# A minibinder against a DUF6908 domain: reading the interface

The surface this binder covers is a patch of hydrophobic strand residues, bordered by the target's N-terminus and by loops that offer a tyrosine and acidic side chains. It belongs to a DUF6908 domain-containing protein from Sphingobacteriaceae. Every structure and binding outcome described here comes from computation, with no experimental measurement behind it.

Target sequence: MRTLNKESTEMFCLLIEKLNGKQHLKIENEPFMPLVIEKIGEAYDGEALLFSLCHYYKQNGDLMQDPEVCFVFIDGRTGDSSGYEHVQIIPYSFEQANLGIYQVSITFYCGVVEHCDEQMQNDHTVFAEGWLKNILAQGFIQA

Starting binder, 65 residues: RYERRENELILYFPIAGKTYRVVFVLENGEWKMKSEDESLPPENASFVTALARRILRREEEERRR

In silico complex, binder last:
Amino acid sequence: MRTLNKESTEMFCLLIEKLNGKQHLKIENEPFMPLVIEKIGEAYDGEALLFSLCHYYKQNGDLMQDPEVCFVFIDGRTGDSSGYEHVQIIPYSFEQANLGIYQVSITFYCGVVEHCDEQMQNDHTVFAEGWLKNILAQGFIQA
Amino acid sequence: RYERRENELILYFPIAGKTYRVVFVLENGEWKMKSEDESLPPENASFVTALARRILRREEEERRR
């Protein structure tokens, strides 16, 4: 399972800080599509959290993913939130509604990882790193 | 899942059909990570270590309350 690089980990942690312990946050940043971060589950008895990060557009009143990536988030930090080297973040799914694409690279069963498609999961990490870099450059952390 | 002894914490993490083992030893009131002779792929080692550090942090907080 390939984790996010250091820069992407820091960017994702800043989004989690904006979420501030809530289940859902929508970030508006015109002219870009709104960005939604959401806690969607847990694994390993709650030691790993599952989050989704999603850009939405509207089609006939329906919210459509463009894209959505889900992440495993493990916060191994002690006390001080600035020590990002102990945070591990693993992208594991990709969805893009207008292309009909839905991929899951990690499956869970009984609260633990059941299967990992290593090549697909690596591709999810590569995509997420580029996407998070764009999210930062577009000003979503400050919005 | 884990094994707890007086000065050891042994953790087992099932990942995709394999089980990884991490050992912490309590030395002078602090938990310190010890390596075992288990083959961990580098990409899974950070995942397992982060899980183990969360459990250790919880155990430390319970000891200090």

The binder lays its helix across the patch. Its Phe47 sits among target Met1, Tyr44, Ile74 and Ile90, with binder Ala50 and Leu51 following on, and further along the helix Arg54 and Arg58 form salt bridges with target Glu47. Alongside, the binder's second strand and the following loop reach target Tyr44, Val112 and Val113. All mutations are in the binder, and each trial is made on and compared with the current lead, initially the starting design.

## The helix face

Trial 1 combines p.Leu11Tyr with p.Ser46Glu, and computed binding goes up. Position 11, on the second strand, has no lasting target contact as either residue. On the helix, Ser46 rests against target Gln88 and hydrogen-bonds to it, whereas the longer Glu46 hydrogen-bonds to target Thr3. That new link may help, but so might an effect of the tyrosine within the binder. Both mutations enter the current lead.

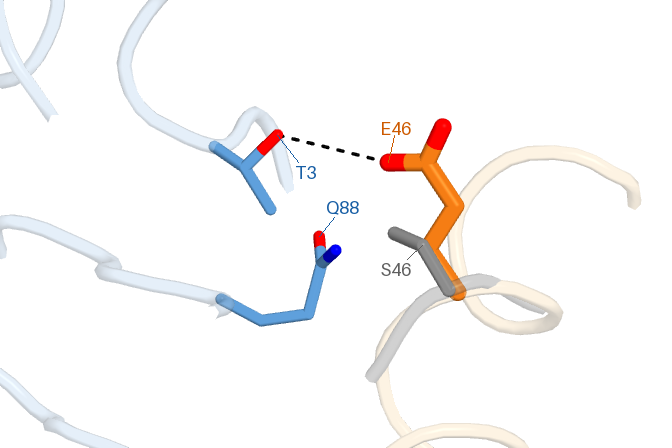
Close-up of p.Ser46Glu with target Thr3 and Gln88, showing the old side chain in gray, the new one in orange and target residues in blue. These views use one predicted model apiece and draw its polar contacts as dashes; the text counts only contacts that most of the models share.

Trial 2, p.Phe47Ile with p.Leu51Phe, comes out far behind in the prediction. In the current lead, Phe47 fills the hydrophobic patch while Leu51 lies against target Tyr44, Glu47 and Ile74. The variant cannot be placed reliably on the target, so there are no new contacts to read. Both replacements are hydrophobic, which suggests that shape matters here, though either could be responsible. The pair is dropped.

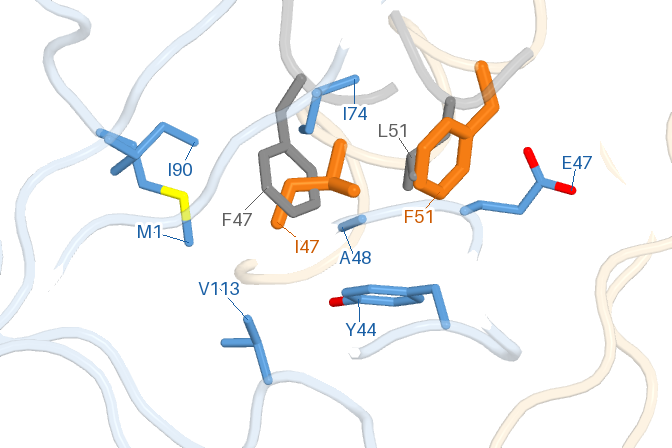
Close-up of p.Phe47Ile and p.Leu51Phe with target Met1, Tyr44, Glu47, Ala48, Ile74, Ile90 and Val113.

With p.Arg57Thr in trial 3, computed binding is essentially unchanged. Arg57, late in the helix, hydrogen-bonds to the backbone of target Arg77. Threonine bonds to the backbone of target Gly76 instead and nestles against Gly76 and Thr78. One backbone link apparently substitutes for another on this loop. The current lead keeps its arginine.

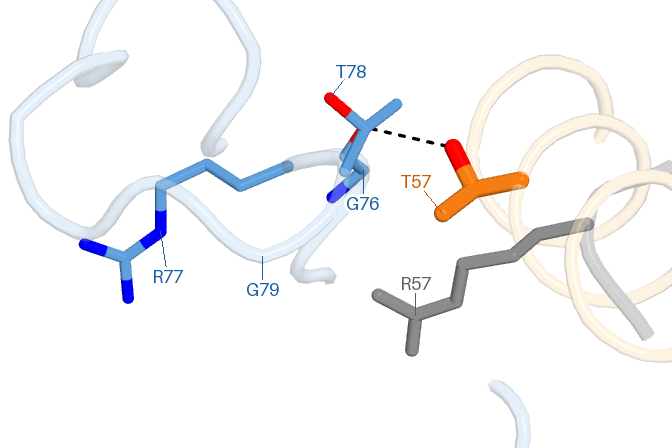
Close-up of p.Arg57Thr with target Gly76, Arg77, Thr78 and Gly79.

Trial 4 introduces p.Ile55Leu and p.Arg58Tyr, and computed binding goes down. Leucine preserves the contact that Ile55 makes with target Glu47. Tyr58, however, gives up the salt bridge to that glutamate and finds no steady partner. Losing the charge pair is the likelier explanation, although it is not tested alone. Neither change is kept.

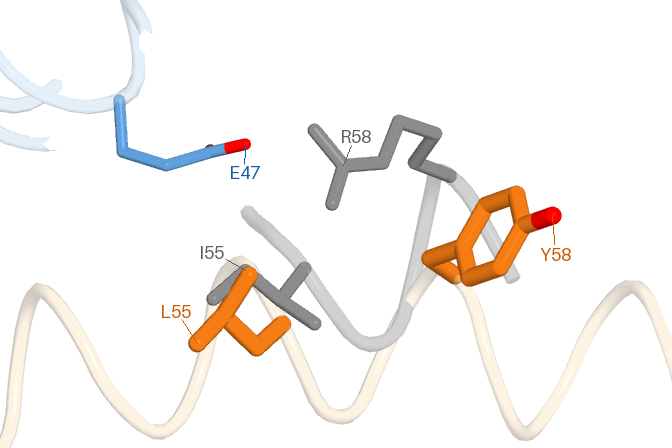
Close-up of p.Ile55Leu and p.Arg58Tyr with target Glu47.

## The strand edge and the acidic rim

In trial 5, p.Phe13Met and p.Ala16Phe leave the prediction about level. Position 13, on the second strand, only grazes target Tyr44 with either side chain. In the loop, Phe16 retains alanine's backbone hydrogen bond to target Val113 and spreads over target Met1, Ile106 and the stretch from Val113 to Cys116. Meanwhile, binder Ile55 loses touch with target Glu47. The broader footprint brings no net predicted gain, and the current lead stands.

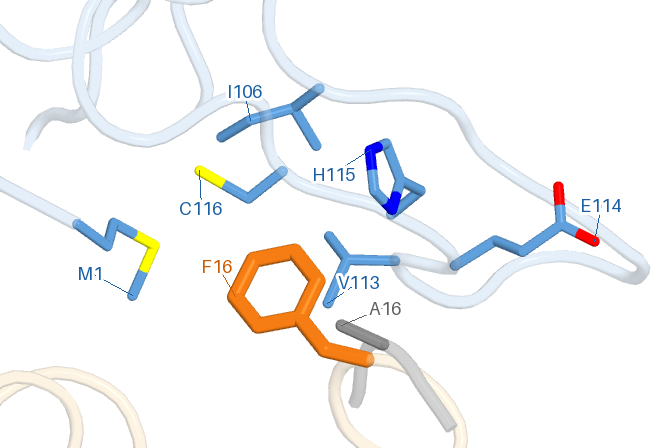
Close-up of p.Ala16Phe with target Met1, Ile106, Val113, Glu114, His115 and Cys116.

Computed binding goes down in trial 6, which pairs p.Ile55Gln with p.Arg58Asn. Both original helix residues engage target Glu47, and neither replacement does: Gln55 has no persistent contact, and Asn58 just brushes target Thr78. Binder Arg57 also loses its bond to the backbone of target Arg77. As in trial 4, removing the positive charge at 58 accompanies a setback, which suggests that neutral hydrogen-bonding groups are a poor substitute beside this carboxylate. The variant is set aside.

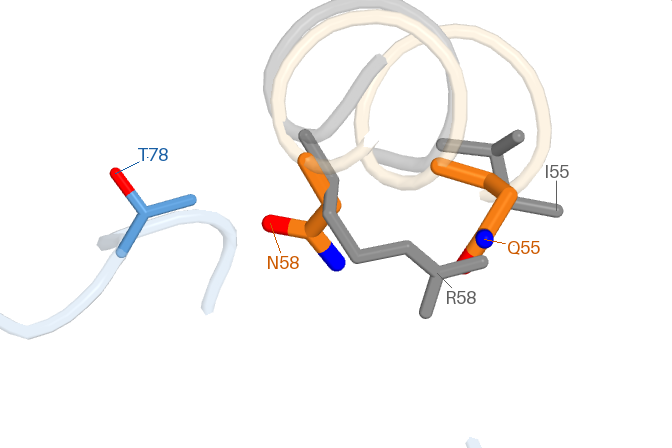
Close-up of p.Arg58Asn and p.Ile55Gln with target Thr78, the old binder laid onto the new pose.

## Around target Met1 and Gln88

Trial 7 makes a single mutation, p.Asn44Phe, which comes out ahead in the prediction. In the current lead, Asn44 sits early in the helix and hardly reaches target Met1. Phenylalanine settles against that methionine, whose flexible, nonpolar side chain is a natural partner for an aromatic ring. Binder Phe13 and Pro14 also close onto target Tyr44, and binder Phe47 reaches target Val113. The ring probably extends the hydrophobic interface and helps seat its neighbours. Phe44 joins the current lead.

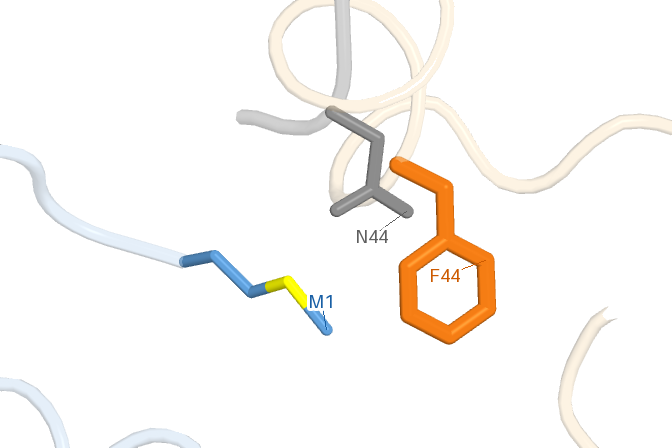
Close-up of p.Asn44Phe with target Met1.

Trial 8 brings p.Ala50Ser and p.Glu61Ala, and the design comes out behind in the prediction. Ala50 faces target Ile74 and Gln88; serine keeps those contacts and adds a hydrogen bond to Gln88. Near the helix end, Ala61 touches target Thr78, where glutamate had no stable contact. Against these gains, binder Arg57 loses the salt bridge and backbone hydrogen bond it makes with target Asp75 in the current lead. That loss, or the cost of burying a hydroxyl beside an isoleucine, may outweigh the new bond. Both mutations are discarded.

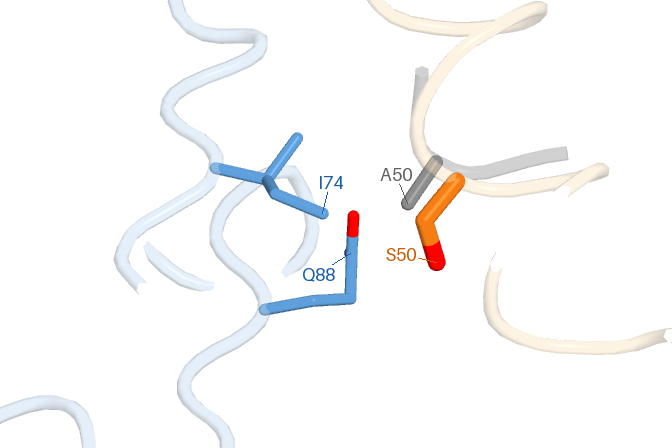
Close-up of p.Ala50Ser with target Ile74 and Gln88.

## The loop before the helix and the helix itself

For p.Glu38Pro, alone in trial 9, computed binding goes down. Neither residue at this loop position holds a contact with the target. Elsewhere, binder Phe13 slips off target Tyr44, while binder Glu46 gains contact with target Thr3. Proline restricts the backbone and might alter how helix and sheet sit together, but the contacts do not establish a cause. Glu38 stays.

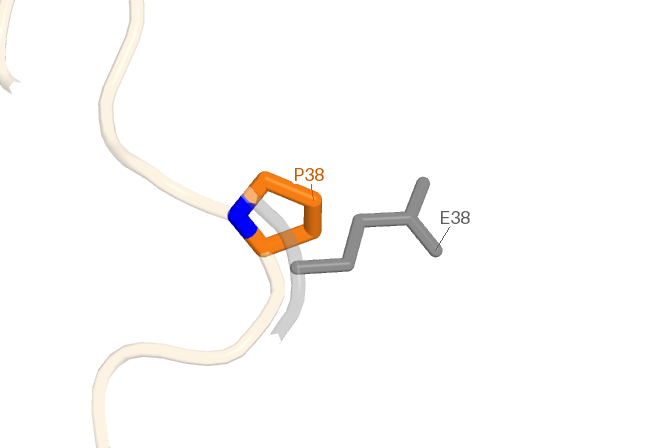
Close-up of p.Glu38Pro, with no target residue near enough to be drawn.

Trial 10 puts p.Glu38Pro together with p.Ala50Ser and comes out behind in the prediction. Pro38 remains clear of the target, Ser50 again adds its hydrogen bond to target Gln88, and binder Phe44 picks up target Cys116. Since proline alone is already unfavourable, this says little about serine except that it does not rescue the design. The current lead is unchanged.

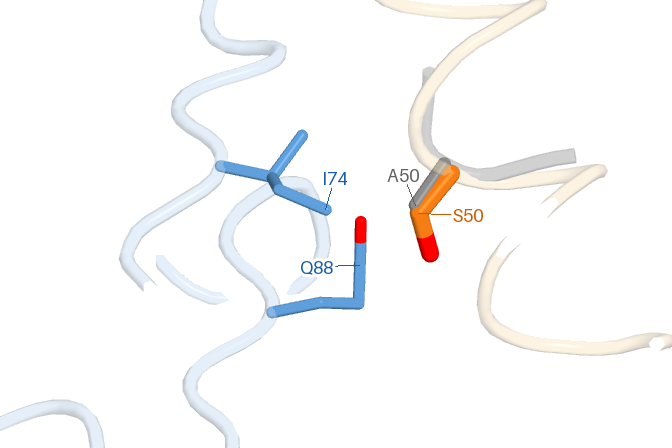
Close-up of p.Ala50Ser with target Ile74 and Gln88.

In trial 11, p.Ala50Ser is paired with p.Leu56Val, and computed binding goes down sharply. Helix position 56 has no regular target contact before or after. Ser50 bonds to target Gln88 as before and, as in trial 8, binder Arg57 lets go of target Asp75. Serine has now featured in three setbacks, each with a different partner, which makes it suspect without isolating it. The contacts do not explain why this fall is so large, and the pair is not retained.

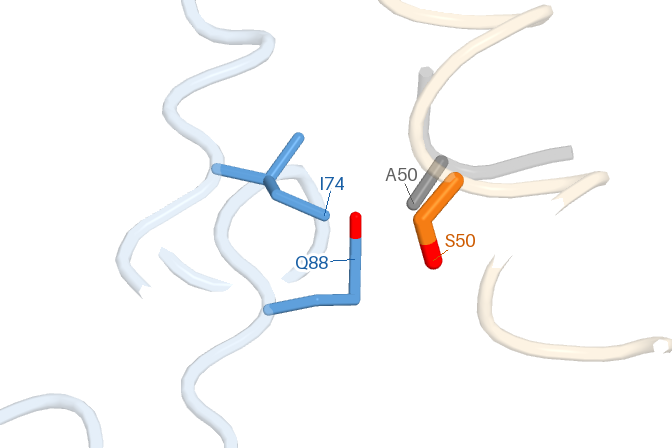
Close-up of p.Ala50Ser with target Ile74 and Gln88.

## The approach to target Val113

Trial 12 tests p.Phe13Lys and p.Ala16Arg, which come out far behind in the prediction. In the current lead, Phe13 leans on target Tyr44 and Ala16 makes its backbone bond to target Val113. The variant has no dependable modelled placement. Trial 5 tolerated nonpolar replacements at both positions, so charge is a plausible culprit, whether by disrupting this largely hydrophobic edge or the binder's own fold. Neither is carried forward.

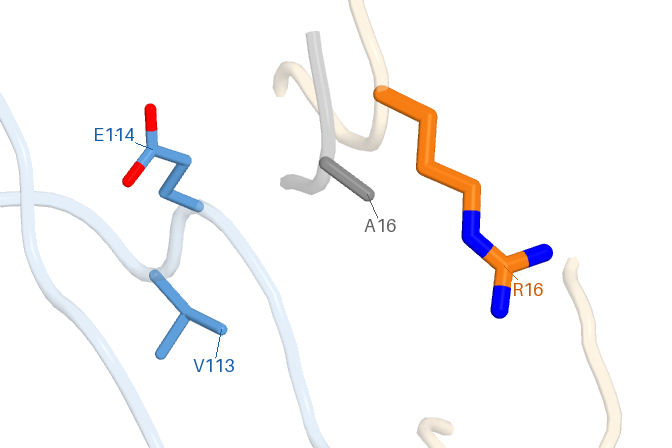
Close-up of p.Ala16Arg with target Val113 and Glu114, the variant laid onto the earlier design's pose.

With p.Ile15Leu and p.Glu36Ala in trial 13, computed binding goes up. Leu15, on the second strand, touches target Val113 just as isoleucine does, and position 36, on the fourth strand, has no steady target contact in either form. The differences appear nearby: binder Ala16 now meets target Glu114, and binder Phe44 reaches target Val113. Moving the side-chain branch one carbon outward may allow a closer fit, though Ala36 could also contribute. Both pass into the current lead.

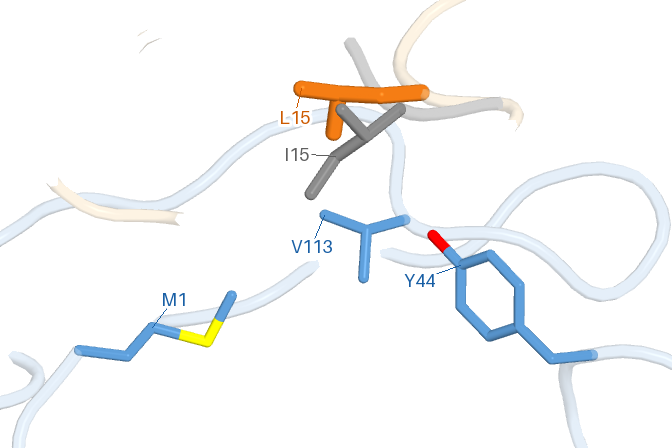
Close-up of p.Ile15Leu with target Met1, Tyr44 and Val113.

Trial 14 restores two starting residues through p.Leu15Ile and p.Glu46Ser, and it comes out behind in the prediction. Ile15 still contacts target Val113, but binder Ala16 loses target Glu114, reversing a gain from trial 13. Position 46 only skims target Met1 as either glutamate or serine. The pattern fits a preference for leucine at 15, although the two reversions cannot be separated. Leu15 and Glu46 remain.

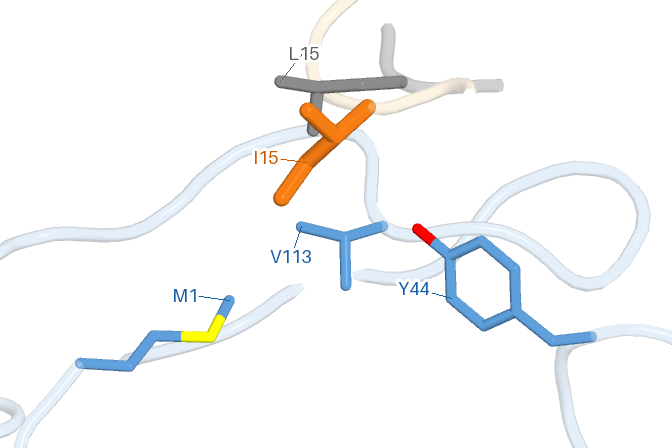
Close-up of p.Leu15Ile with target Met1, Tyr44 and Val113.

## The hydrophobic patch and the late helix

Computed binding goes down steeply in trial 15, with p.Ala16Tyr and p.Phe47Met. Tyr16 keeps the backbone bond to target Val113 and the contact with Glu114, and adds target Tyr109. Met47 still reaches target Met1, Tyr44, Ile90 and Val113, but loses Ile74. A ring at 16 was tolerated in trial 5, whereas both variants lacking Phe47 fare very poorly. I therefore suspect that a flexible chain fills the patch less well than a flat ring, though neither trial changes 47 alone. The current lead holds.

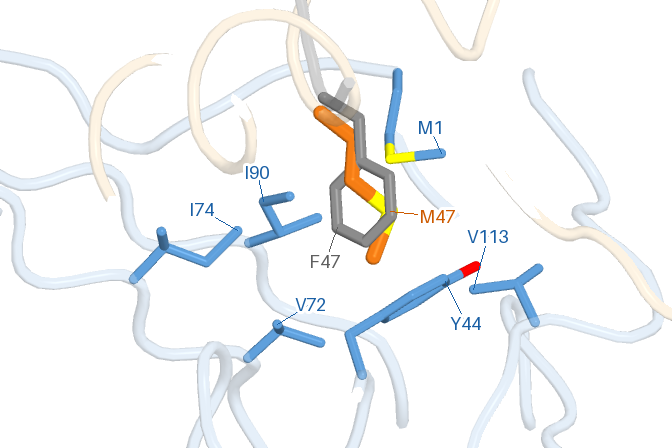
Close-up of p.Phe47Met with target Met1, Tyr44, Val72, Ile74, Ile90 and Val113.

Trial 16 takes p.Leu56Val by itself, and it comes out ahead in the prediction. Neither side chain makes a sustained target contact, so the effect is presumably indirect. Binder Arg58 now rests against target Glu47, while binder Arg57 moves close to the like-charged target Arg77, shifts that do not clearly explain the gain. The result points further toward Ser50 as the problem in trial 11, although the current lead has changed since then. Val56 is kept.

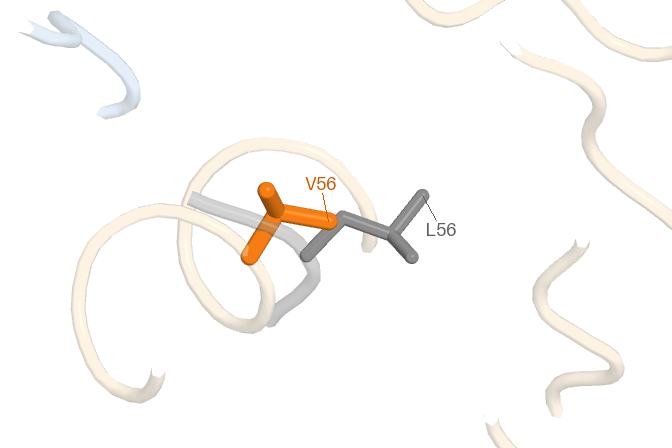
Close-up of p.Leu56Val, with no target residue near enough to be drawn.

## What this surface asks of a binder

The best design overall is that of trial 16, carrying p.Leu11Tyr, p.Ile15Leu, p.Glu36Ala, p.Asn44Phe, p.Ser46Glu and p.Leu56Val. It comes out far ahead of the start in the prediction, with a confidently modelled interface.

Final binder: RYERRENELIYYFPLAGKTYRVVFVLENGEWKMKSADESLPPEFAEFVTALARRIVRREEEERRR

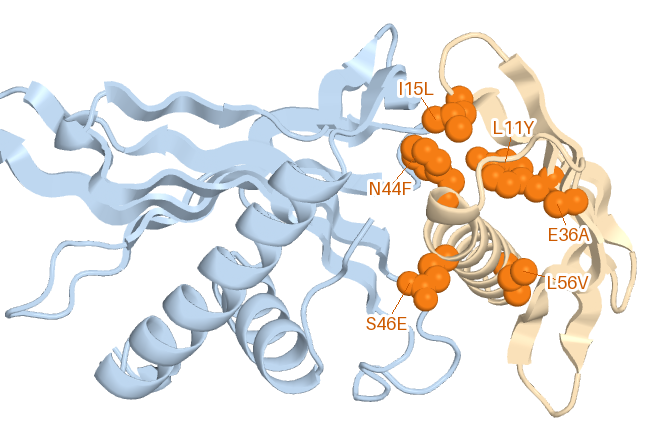
The whole final complex, with the target in pale blue, the binder in pale orange and side chains that differ from the start as orange spheres.

The predictions favor a hydrophobic centre with well-matched shapes. Binder Phe47 covers target Met1, Tyr44, Ile74, Ile90 and Val113, flanked by an aromatic ring at 44, a small nonpolar residue at 50 and leucine at 51. Along the strand edge, they favor nonpolar residues at binder positions 13 to 16, including leucine at 15, with backbone hydrogen bonds to target Tyr44 and Val113.

At the rim, the models favor positive charge, with binder Arg54 and Arg58 facing target Glu47 and Ile55 alongside. Binder Arg57 pairs with target Asp75, though threonine did about as well there in an earlier design. Valine at 56 helps without a steady target contact of its own.

The predictions argue against proline at binder position 38 and, from paired mutations only, against replacing Phe47, removing the charge at 58, placing serine at 50 or putting positive charges at 13 and 16. On this surface, an added hydrogen bond or a wider footprint does not by itself mean better computed binding.